The target was a DUF1499 domain-containing protein from the TACK group of archaea, and the sequence shown may be just one domain of it. The site lay where a strand and its adjoining loop run beside a helix.

Target sequence: MAYLRDEKEKLEIDFSLGKVWAAISKAVKELEWTIQEQNNSDYKLKIKTKPGFLAYSSIFHIEVNSVDENKTHMTVYAETPVTTITAMADFGRTRDRIDRFIEALAKQMNKEKNKQLTAQKNTDNKDKEHSHQ

Starting nanobody (VHH): QVQLVETGGGLVQAGGSLRLSCAASGNTSRIIKMGWFRQAPGKQRELVAAISNDGSINYADSVKGRFTISRDNTKGSVYLQMNSLKPEDTAVYYCAAKALVSPHIIRTYWGRGTQVTVSS

This is the structural model for those sequences.
């Protein structure tokens, strides 16, 4: 007999929807997980994690919503099938996978911040040069 | 990670008072906001009161003047003083904390909740 363990998380992210959406794909690629379904109109994703030793993959259902120009909300709903045989070995695994996803996403978002800082520095230099001409 | 433990719930007569406490443990240095939510049977969870690191406080209209949120920076605890309790205040009360898990990502952590029952 199999049943589901599930976990839900809500995140607030200080980037635009478009940047967050792109960063999810990069995080999934880094984790070597698979995008099973992608809805670019509703900003919904279905992701399958790698299987573990003697463990089923988790399915992530991700929804992304814009709050402001540079603020995005994300809902992560993760579920993992377990059997009576695997139940003890799977304790905490769904939560651990969510934590790994958040960490990977944070790495991608940090790369986006560095790009923004570099672009702002270049723009400031151009403004100064223009002002002296 | 942040863990939250609520205490202080119970049964009280209408007009009475209760004080809820929430102890935070784990990576508490990244907490930017703490508060209380409540959920009555068959209803959605709703904000009751919140306190931010900058000292800003927000109350739901239904509890203004009766409830007071406070913080003990020494213990890292948050309290909800509930006075003039009404039967409609009956709910499970949840402590919540918003924390930075990275410079750009905020995660909300929840306690298990404590039951408050106000009898007529």
């Amino acid at each position: 007999m199999a049943y589901l363990r599930d976990e839900k998380e809500k995140l607030e992210i200080d980037f635009s929807l478009g940047k967050v959406w792109a960063a999810i794909s990069k995080a999934v690629k880094e984790l070597e997980w698979t995008i099973q379904e992608q809805n670019n109109s509703d900003y919904k994703l279905k992701i399958k994690t790698k299987p573990g030793f003697l463990a089923y993959s988790s399915i992530f259902h991700i929804e992304v919503n814009s709050v402001d120009e540079n603020k995005t909300h994300m809902t992560v709903y993760a579920e993992t099938p377990v059997t009576t045989i695997t139940a003890m070995a799977d304790f905490g695994r769904t939560r651990d996978r969510i934590d790994r996803f958040i960490e990977a996403l944070a790495k991608q978002m940090n790369k986006e911040k560095n790009k923004q800082l570099t672009a702002q520095k270049n723009t400031d230099n151009k403004d100064k040069e223009h002002s002296h001409q | 990670q942040v863990q939250l433990v609520e205490t202080g719930g119970g049964l009280v007569q209408a007009g009475g008072s209760l004080r809820l406490s929430c102890a935070a443990s784990g990576n508490t240095s990244r907490i930017i906001k703490m508060g209380w939510f409540r959920q009555a049977p068959g209803k959605q969870r709703e904000l009751v009161a919140a306190i931010s690191n900058d000292g800003s406080i927000n109350y739901a209209d239904s509890v203004k003047g009766r409830f007071t949120i406070s913080r003990d920076n020494t213990k890292g605890s948050v309290y909800l003083q509930m006075n003039s309790l009404k039967p409609e205040d009956t709910a499970v009360y949840y402590c919540a904390a918003k924390a930075l898990v990275s410079p750009h990502i905020i995660r909300t952590y929840w306690g298990r909740g404590t039951q408050v029952t106000v009898s007529s």

Residues are numbered sequentially along each chain, not by an antibody scheme. Every structure and binding effect described here was computed, and none was measured.

The starting nanobody, the initial lead, engaged the site through CDR3. Its H104 and I106 made backbone hydrogen bonds with target D14 and E12, and its I105 lay between strand and helix. Binder K98 formed a salt bridge with target E12, as did binder R107 with target E9 and D99.

The first variant was L100→Y + S102→W. Binder L100 had no steady contact, and S102 only grazed target A106. The pair was predicted to improve binding and became the current lead. Y100 rested against target D14 and hydrogen-bonded to it, while W102 covered E103 and A106 on the target helix. Both larger side chains reached surface that had gone largely unused, though the credit could not be divided between them.

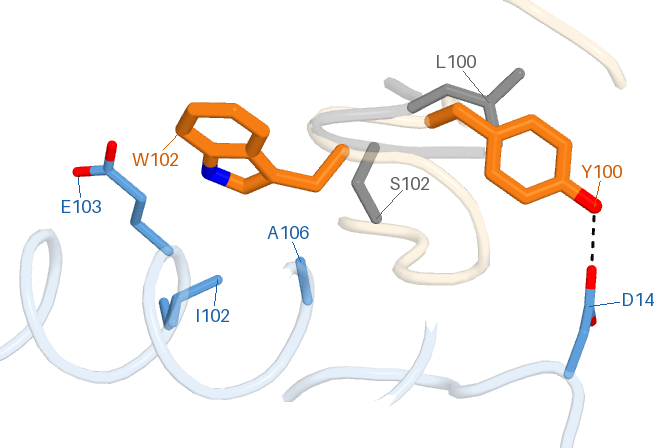
L100→Y + S102→W near target D14, I102, E103 and A106, with old side chains in gray, new ones in orange and target residues in blue. These views use one predicted model apiece and draw its polar contacts as dashes; the discussion ignores those that don't recur across predictions.

Next came I105→N, at a binder residue nestled among target L11, I102, A106 and M109. Predicted affinity was far lower, and the nanobody could not be placed with confidence. A polar amide probably fitted poorly in this hydrophobic groove, where it would shed water without finding good hydrogen-bond partners.

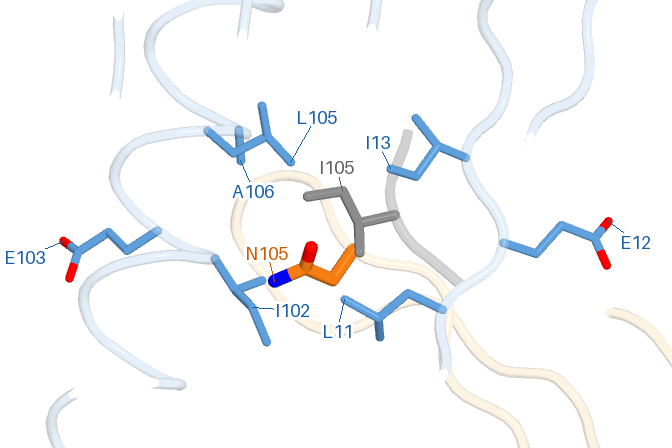
I105→N laid onto the earlier design's pose, with target L11, I13, I102, L105 and A106.

The change R107→Y replaced a binder arginine that formed a salt bridge with target E9 but also sat near the like-charged target R95. The modelled interface deteriorated. The nanobody adopted a different pose, with Y107 against target L11, I13, I102 and A106 and hydrogen-bonded to the A106 backbone. These contacts apparently did not repay the loss of the original arrangement.

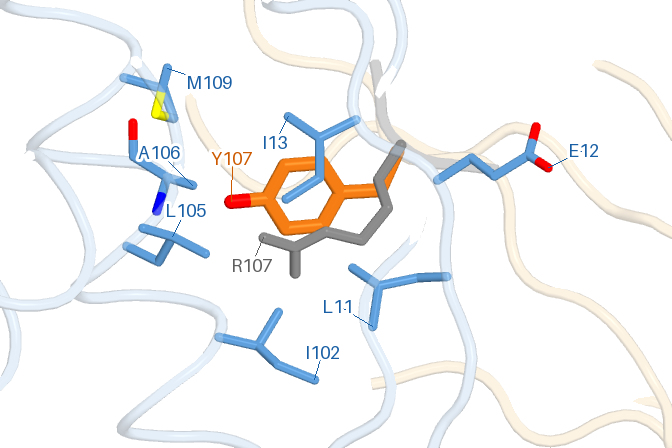
R107→Y with the old binder laid onto the new pose, beside target L11, I13, I102 and A106.

In H104→Y, the binder histidine had touched target F15 and shared a backbone hydrogen bond with D14. The modelled interaction got stronger, and this variant took over as the current lead. Y104 kept that bond and lay against target D14, F15, M109, N110 and K113. The larger ring probably helped by spanning the gap between loop and helix.

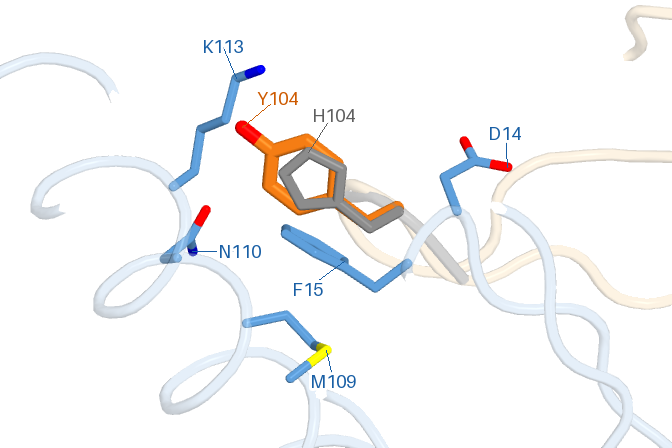
H104→Y with target D14, F15, M109, N110 and K113.

Y100→F removed the hydroxyl from the binder tyrosine that leaned on target D14 and hydrogen-bonded to it. This was predicted to impair binding severely, and no reliable pose emerged. Phenylalanine keeps the ring but cannot donate a hydrogen bond to a carboxylate, which suggested that the hydroxyl mattered, although the structure was too uncertain to confirm this.

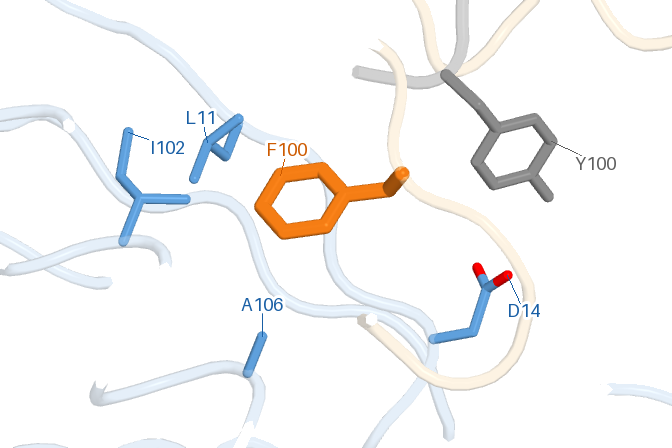
Y100→F with target L11, D14, I102 and A106.

With I105→V, the binder side chain touching target L11, I102, L105 and A106 was shortened by a carbon. Predicted affinity was lower. Valine still met target L11 and A106 but no longer reached target I102 or L105, so filling the groove seemed to require length as well as hydrophobicity.

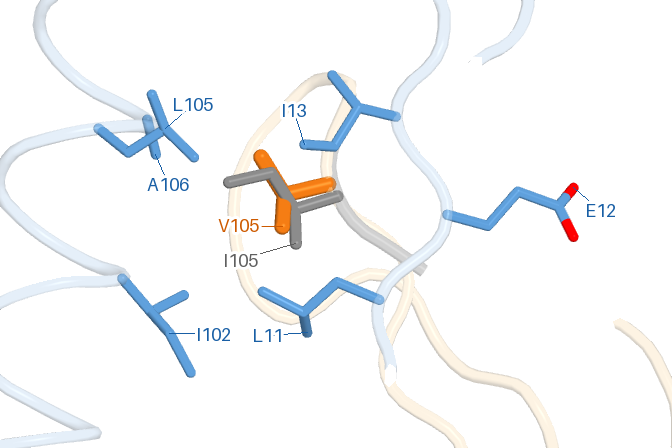
I105→V with target L11, I13, I102, L105 and A106.

The following variant carried I106→S. The binder isoleucine had rested on target E12 while their backbones hydrogen-bonded. The modelled interface improved, and serine was carried forward in the current lead. S106 preserved the pairing and added a hydrogen bond to the E12 backbone, while binder I105 gained contact with target I13 and binder R107 with target L11. A small polar residue may have let the loop settle closer to the strand.

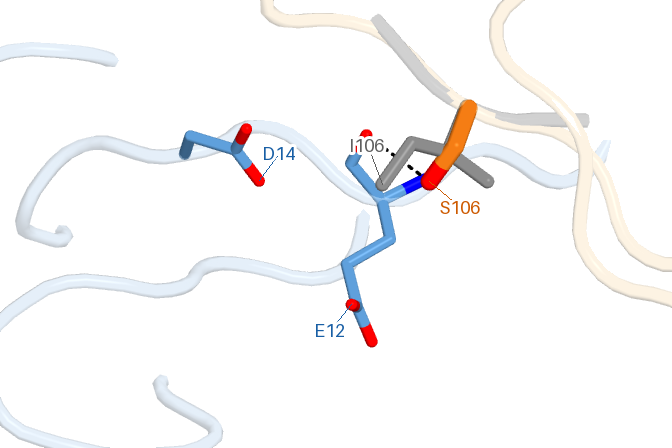
I106→S with target E12 and D14.

Y100→L + S106→L altered the binder residues that hydrogen-bonded to target D14 and E12. The combination was predicted to be highly damaging and left the pose uncertain. Neither leucine could offer a side-chain hydrogen bond to this polar edge, a plausible cause, but their separate effects were unknown.

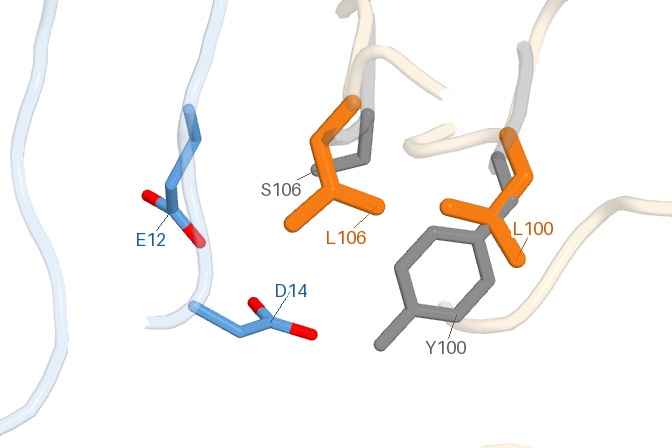
Y100→L + S106→L laid onto the earlier design's pose, with target E12 and D14.

Another pair was Y104→S + I105→R. Binder Y104 had covered target F15, M109, N110 and K113, and binder I105 had filled the groove of target L11, I13, I102, L105 and A106. The modelled interaction got much weaker, with no dependable placement of the nanobody. Losing the ring or pushing a charge into the groove could each have been responsible.

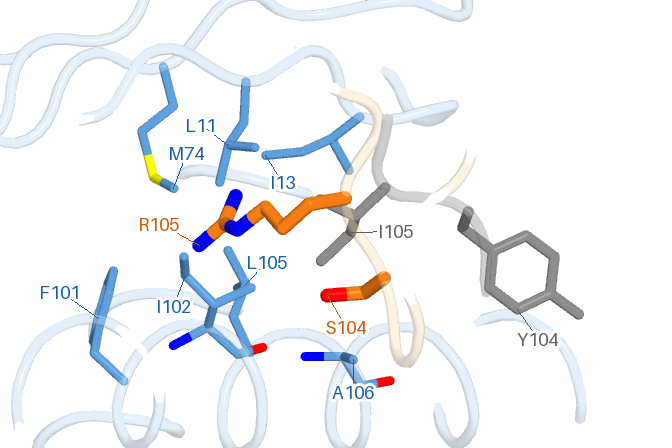
Y104→S + I105→R laid onto the earlier design's pose, with target L11, I13, M74, F101, I102, L105 and A106.

N58→S fell in the binder's CDR2, at a residue without steady target contact. It was predicted to be tolerated, with essentially no effect, and the current lead stayed as it was. Serine made no lasting contact either, as expected for a position away from the interface.

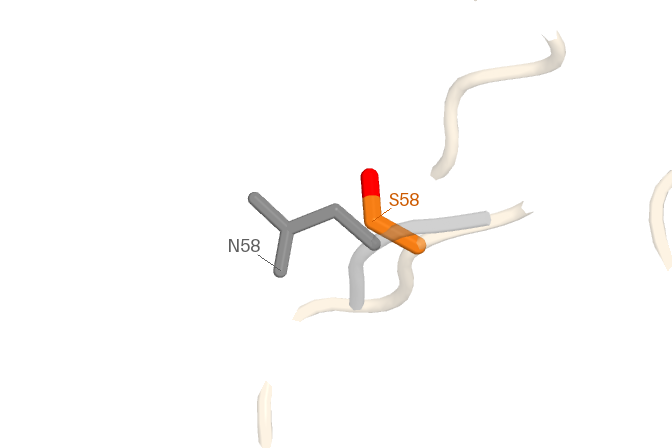
N58→S, with no target residue close enough to be drawn.

Y104→F + I105→E returned to the binder ring beside target F15 and the isoleucine in the groove. Predicted affinity fell steeply, and the model could not settle on a pose. A carboxylate among hydrophobic residues seemed the likelier culprit, given the asparagine result, but phenylalanine at binder position 104 was not tested alone.

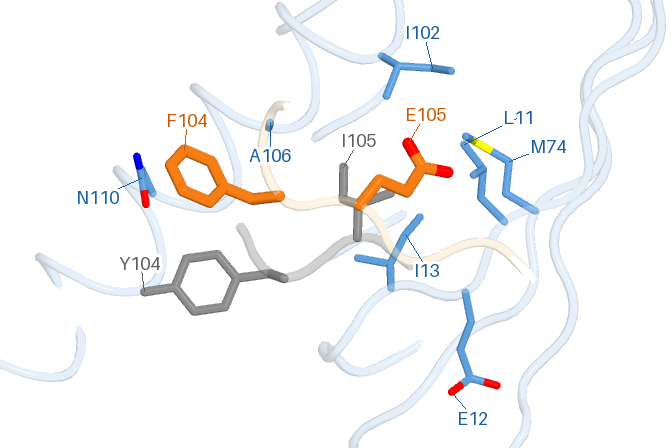
Y104→F + I105→E laid onto the earlier design's pose, with target L11, I13, M74, I102, A106 and N110.

At binder position 107, R107→N exchanged the arginine that now touched target L11 as well as pairing with E9. The change was predicted to impair binding. Asparagine retained the L11 contact and hydrogen-bonded to E9. A neutral bond was probably worth less than the salt bridge, even with the repulsion from target R95 removed.

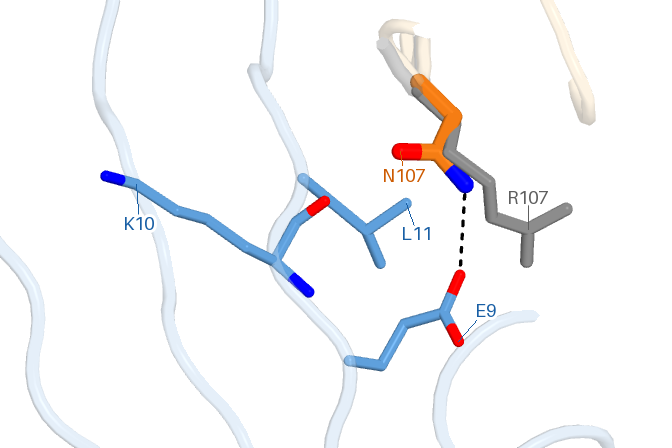
R107→N with target E9, K10 and L11.

S106→Y put a ring in place of the binder serine bonded to the backbone of target E12. The modelled interface deteriorated sharply. Y106 kept the backbone pairing, touched target E12 and D14, and hydrogen-bonded to D14. However, binder Y100 lost its hold on D14, and binder Y104 lost contact with target N110. The new ring appeared to compete with Y100, gaining contacts at its neighbours' expense.

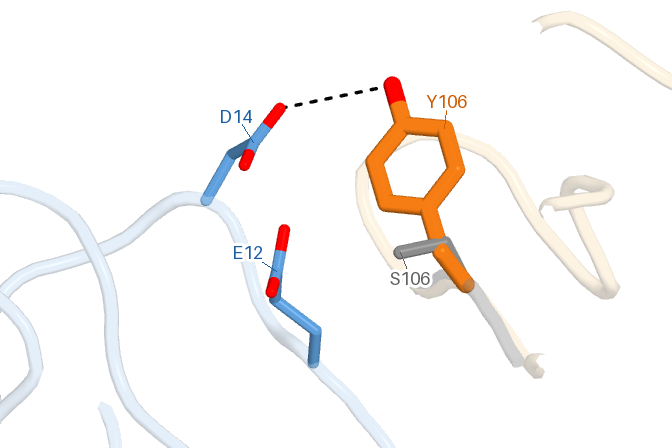
S106→Y with target E12 and D14.

Y100→F + I105→V combined earlier changes to the binder's partner for target D14 and to its groove residue. The modelled interaction got weaker, and the current lead was retained. F100 only brushed D14, and V105 reached just target L11 and I13, leaving the helix untouched. The penalty was milder than for Y100→F alone in the earlier lead, so the hydroxyl was not essential for a pose. The contacts did not explain that difference.

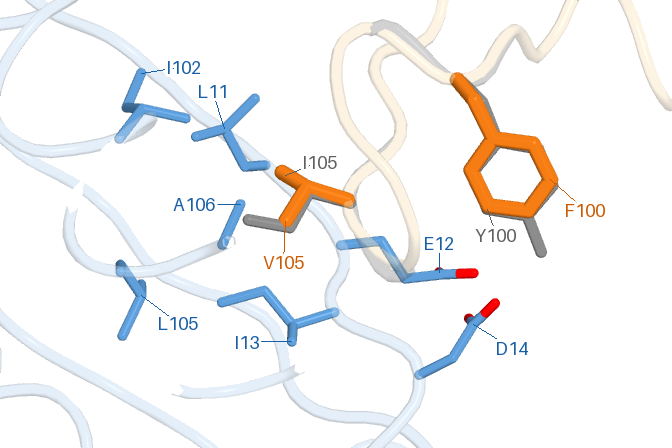
Y100→F + I105→V with target L11, I13, D14, I102, L105 and A106.

R107→Y was then repeated in the current lead, where the binder arginine met target E9 and L11. This time predicted affinity was much lower. The pose shifted again, and Y107 lay against target L11, I13, I102 and A106, hydrogen-bonding to the backbones of I102 and A106. The tyrosine seemed drawn to the groove that binder I105 had occupied, at the cost of the established fit.

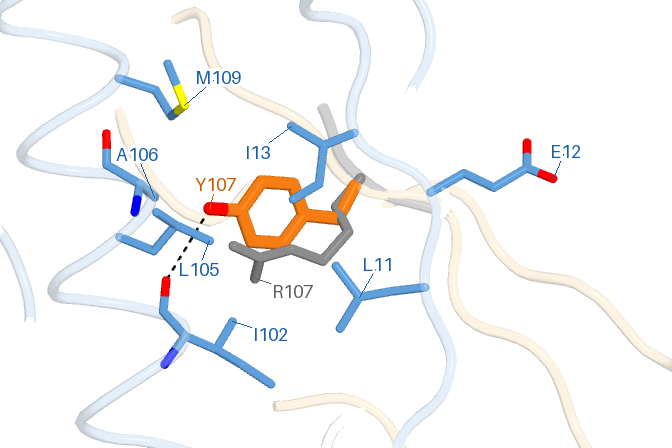
R107→Y with the old binder laid onto the new pose, beside target L11, I13, I102, L105 and A106.

K98→L replaced the binder lysine that formed a salt bridge with target E12 and lay near target K71. It was predicted to be damaging. Leucine still touched E12 but could not pair with its charge. As at binder position 107, attraction to a glutamate apparently outweighed a nearby like charge.

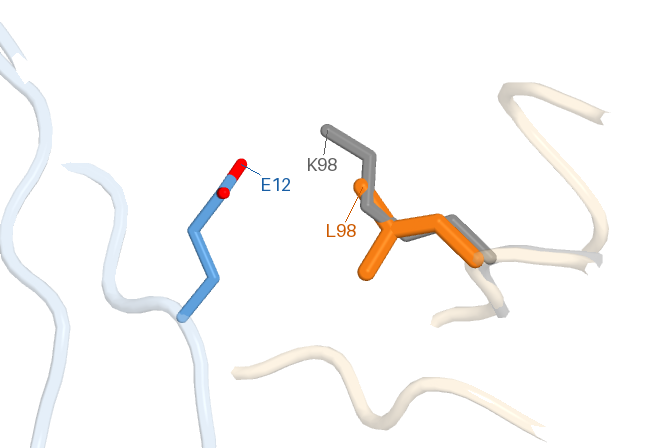
K98→L with target E12.

In W102→Y + I105→L, the binder tryptophan had covered target I102, E103 and A106, beside the isoleucine in the groove. Predicted affinity was about the same, and the pair was not adopted. Tyrosine touched the same helix residues, while leucine kept target I13 and A106 and traded target L11, I102 and L105 for M109. Similar chemistry probably sufficed at both positions, though opposing effects could have cancelled.

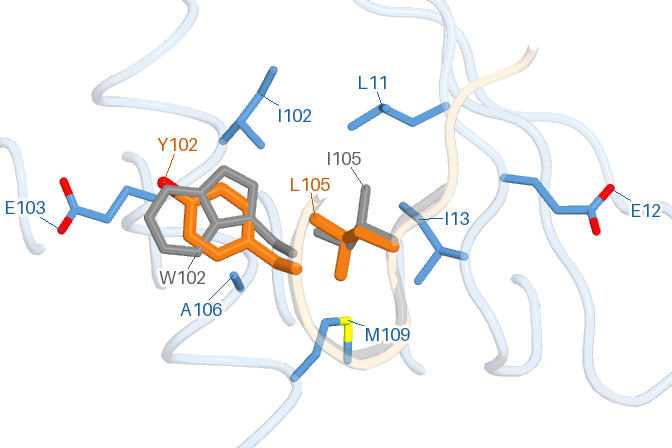
W102→Y + I105→L with target L11, I13, I102, E103, A106 and M109.

The best design overall carried L100→Y + S102→W + H104→Y + I106→S. Its predicted binding was far better than that of the starting nanobody, and its interface was modelled with confidence.

Final nanobody: QVQLVETGGGLVQAGGSLRLSCAASGNTSRIIKMGWFRQAPGKQRELVAAISNDGSINYADSVKGRFTISRDNTKGSVYLQMNSLKPEDTAVYYCAAKAYVWPYISRTYWGRGTQVTVSS

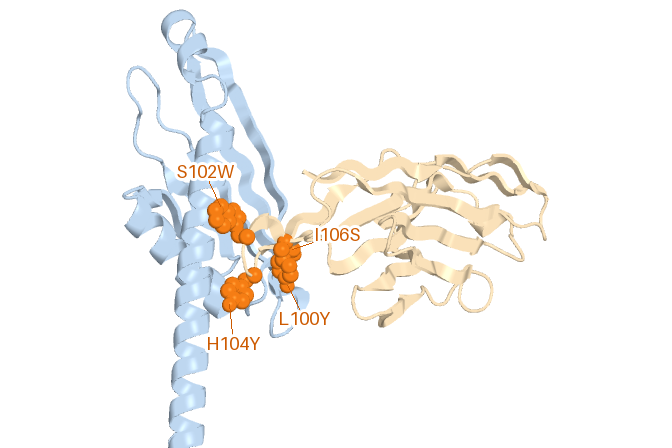
The whole final complex, with the target in pale blue, the binder in pale orange and side chains that differ from the start as orange spheres.

For this target, the predictions favored a CDR3 that paired its backbone with target E12 and D14 and placed a hydrophobic side chain between strand and helix. Isoleucine suited that role at binder position 105, and leucine was tolerated alongside Y102. Around it, they favored tyrosine at binder position 100 to hydrogen-bond with target D14, an aromatic ring at 102 over the helix, tyrosine at 104 beside target F15 and M109, and a small serine at 106. Positive charges at binder positions 98 and 107 were preferred opposite target E12 and E9. The changes to avoid, by the same predictions, were a shorter, polar or charged residue at binder position 105, loss of the hydroxyl at 100, bulk at 106, and removal of either salt bridge, especially by a tyrosine at 107 that shifted the pose.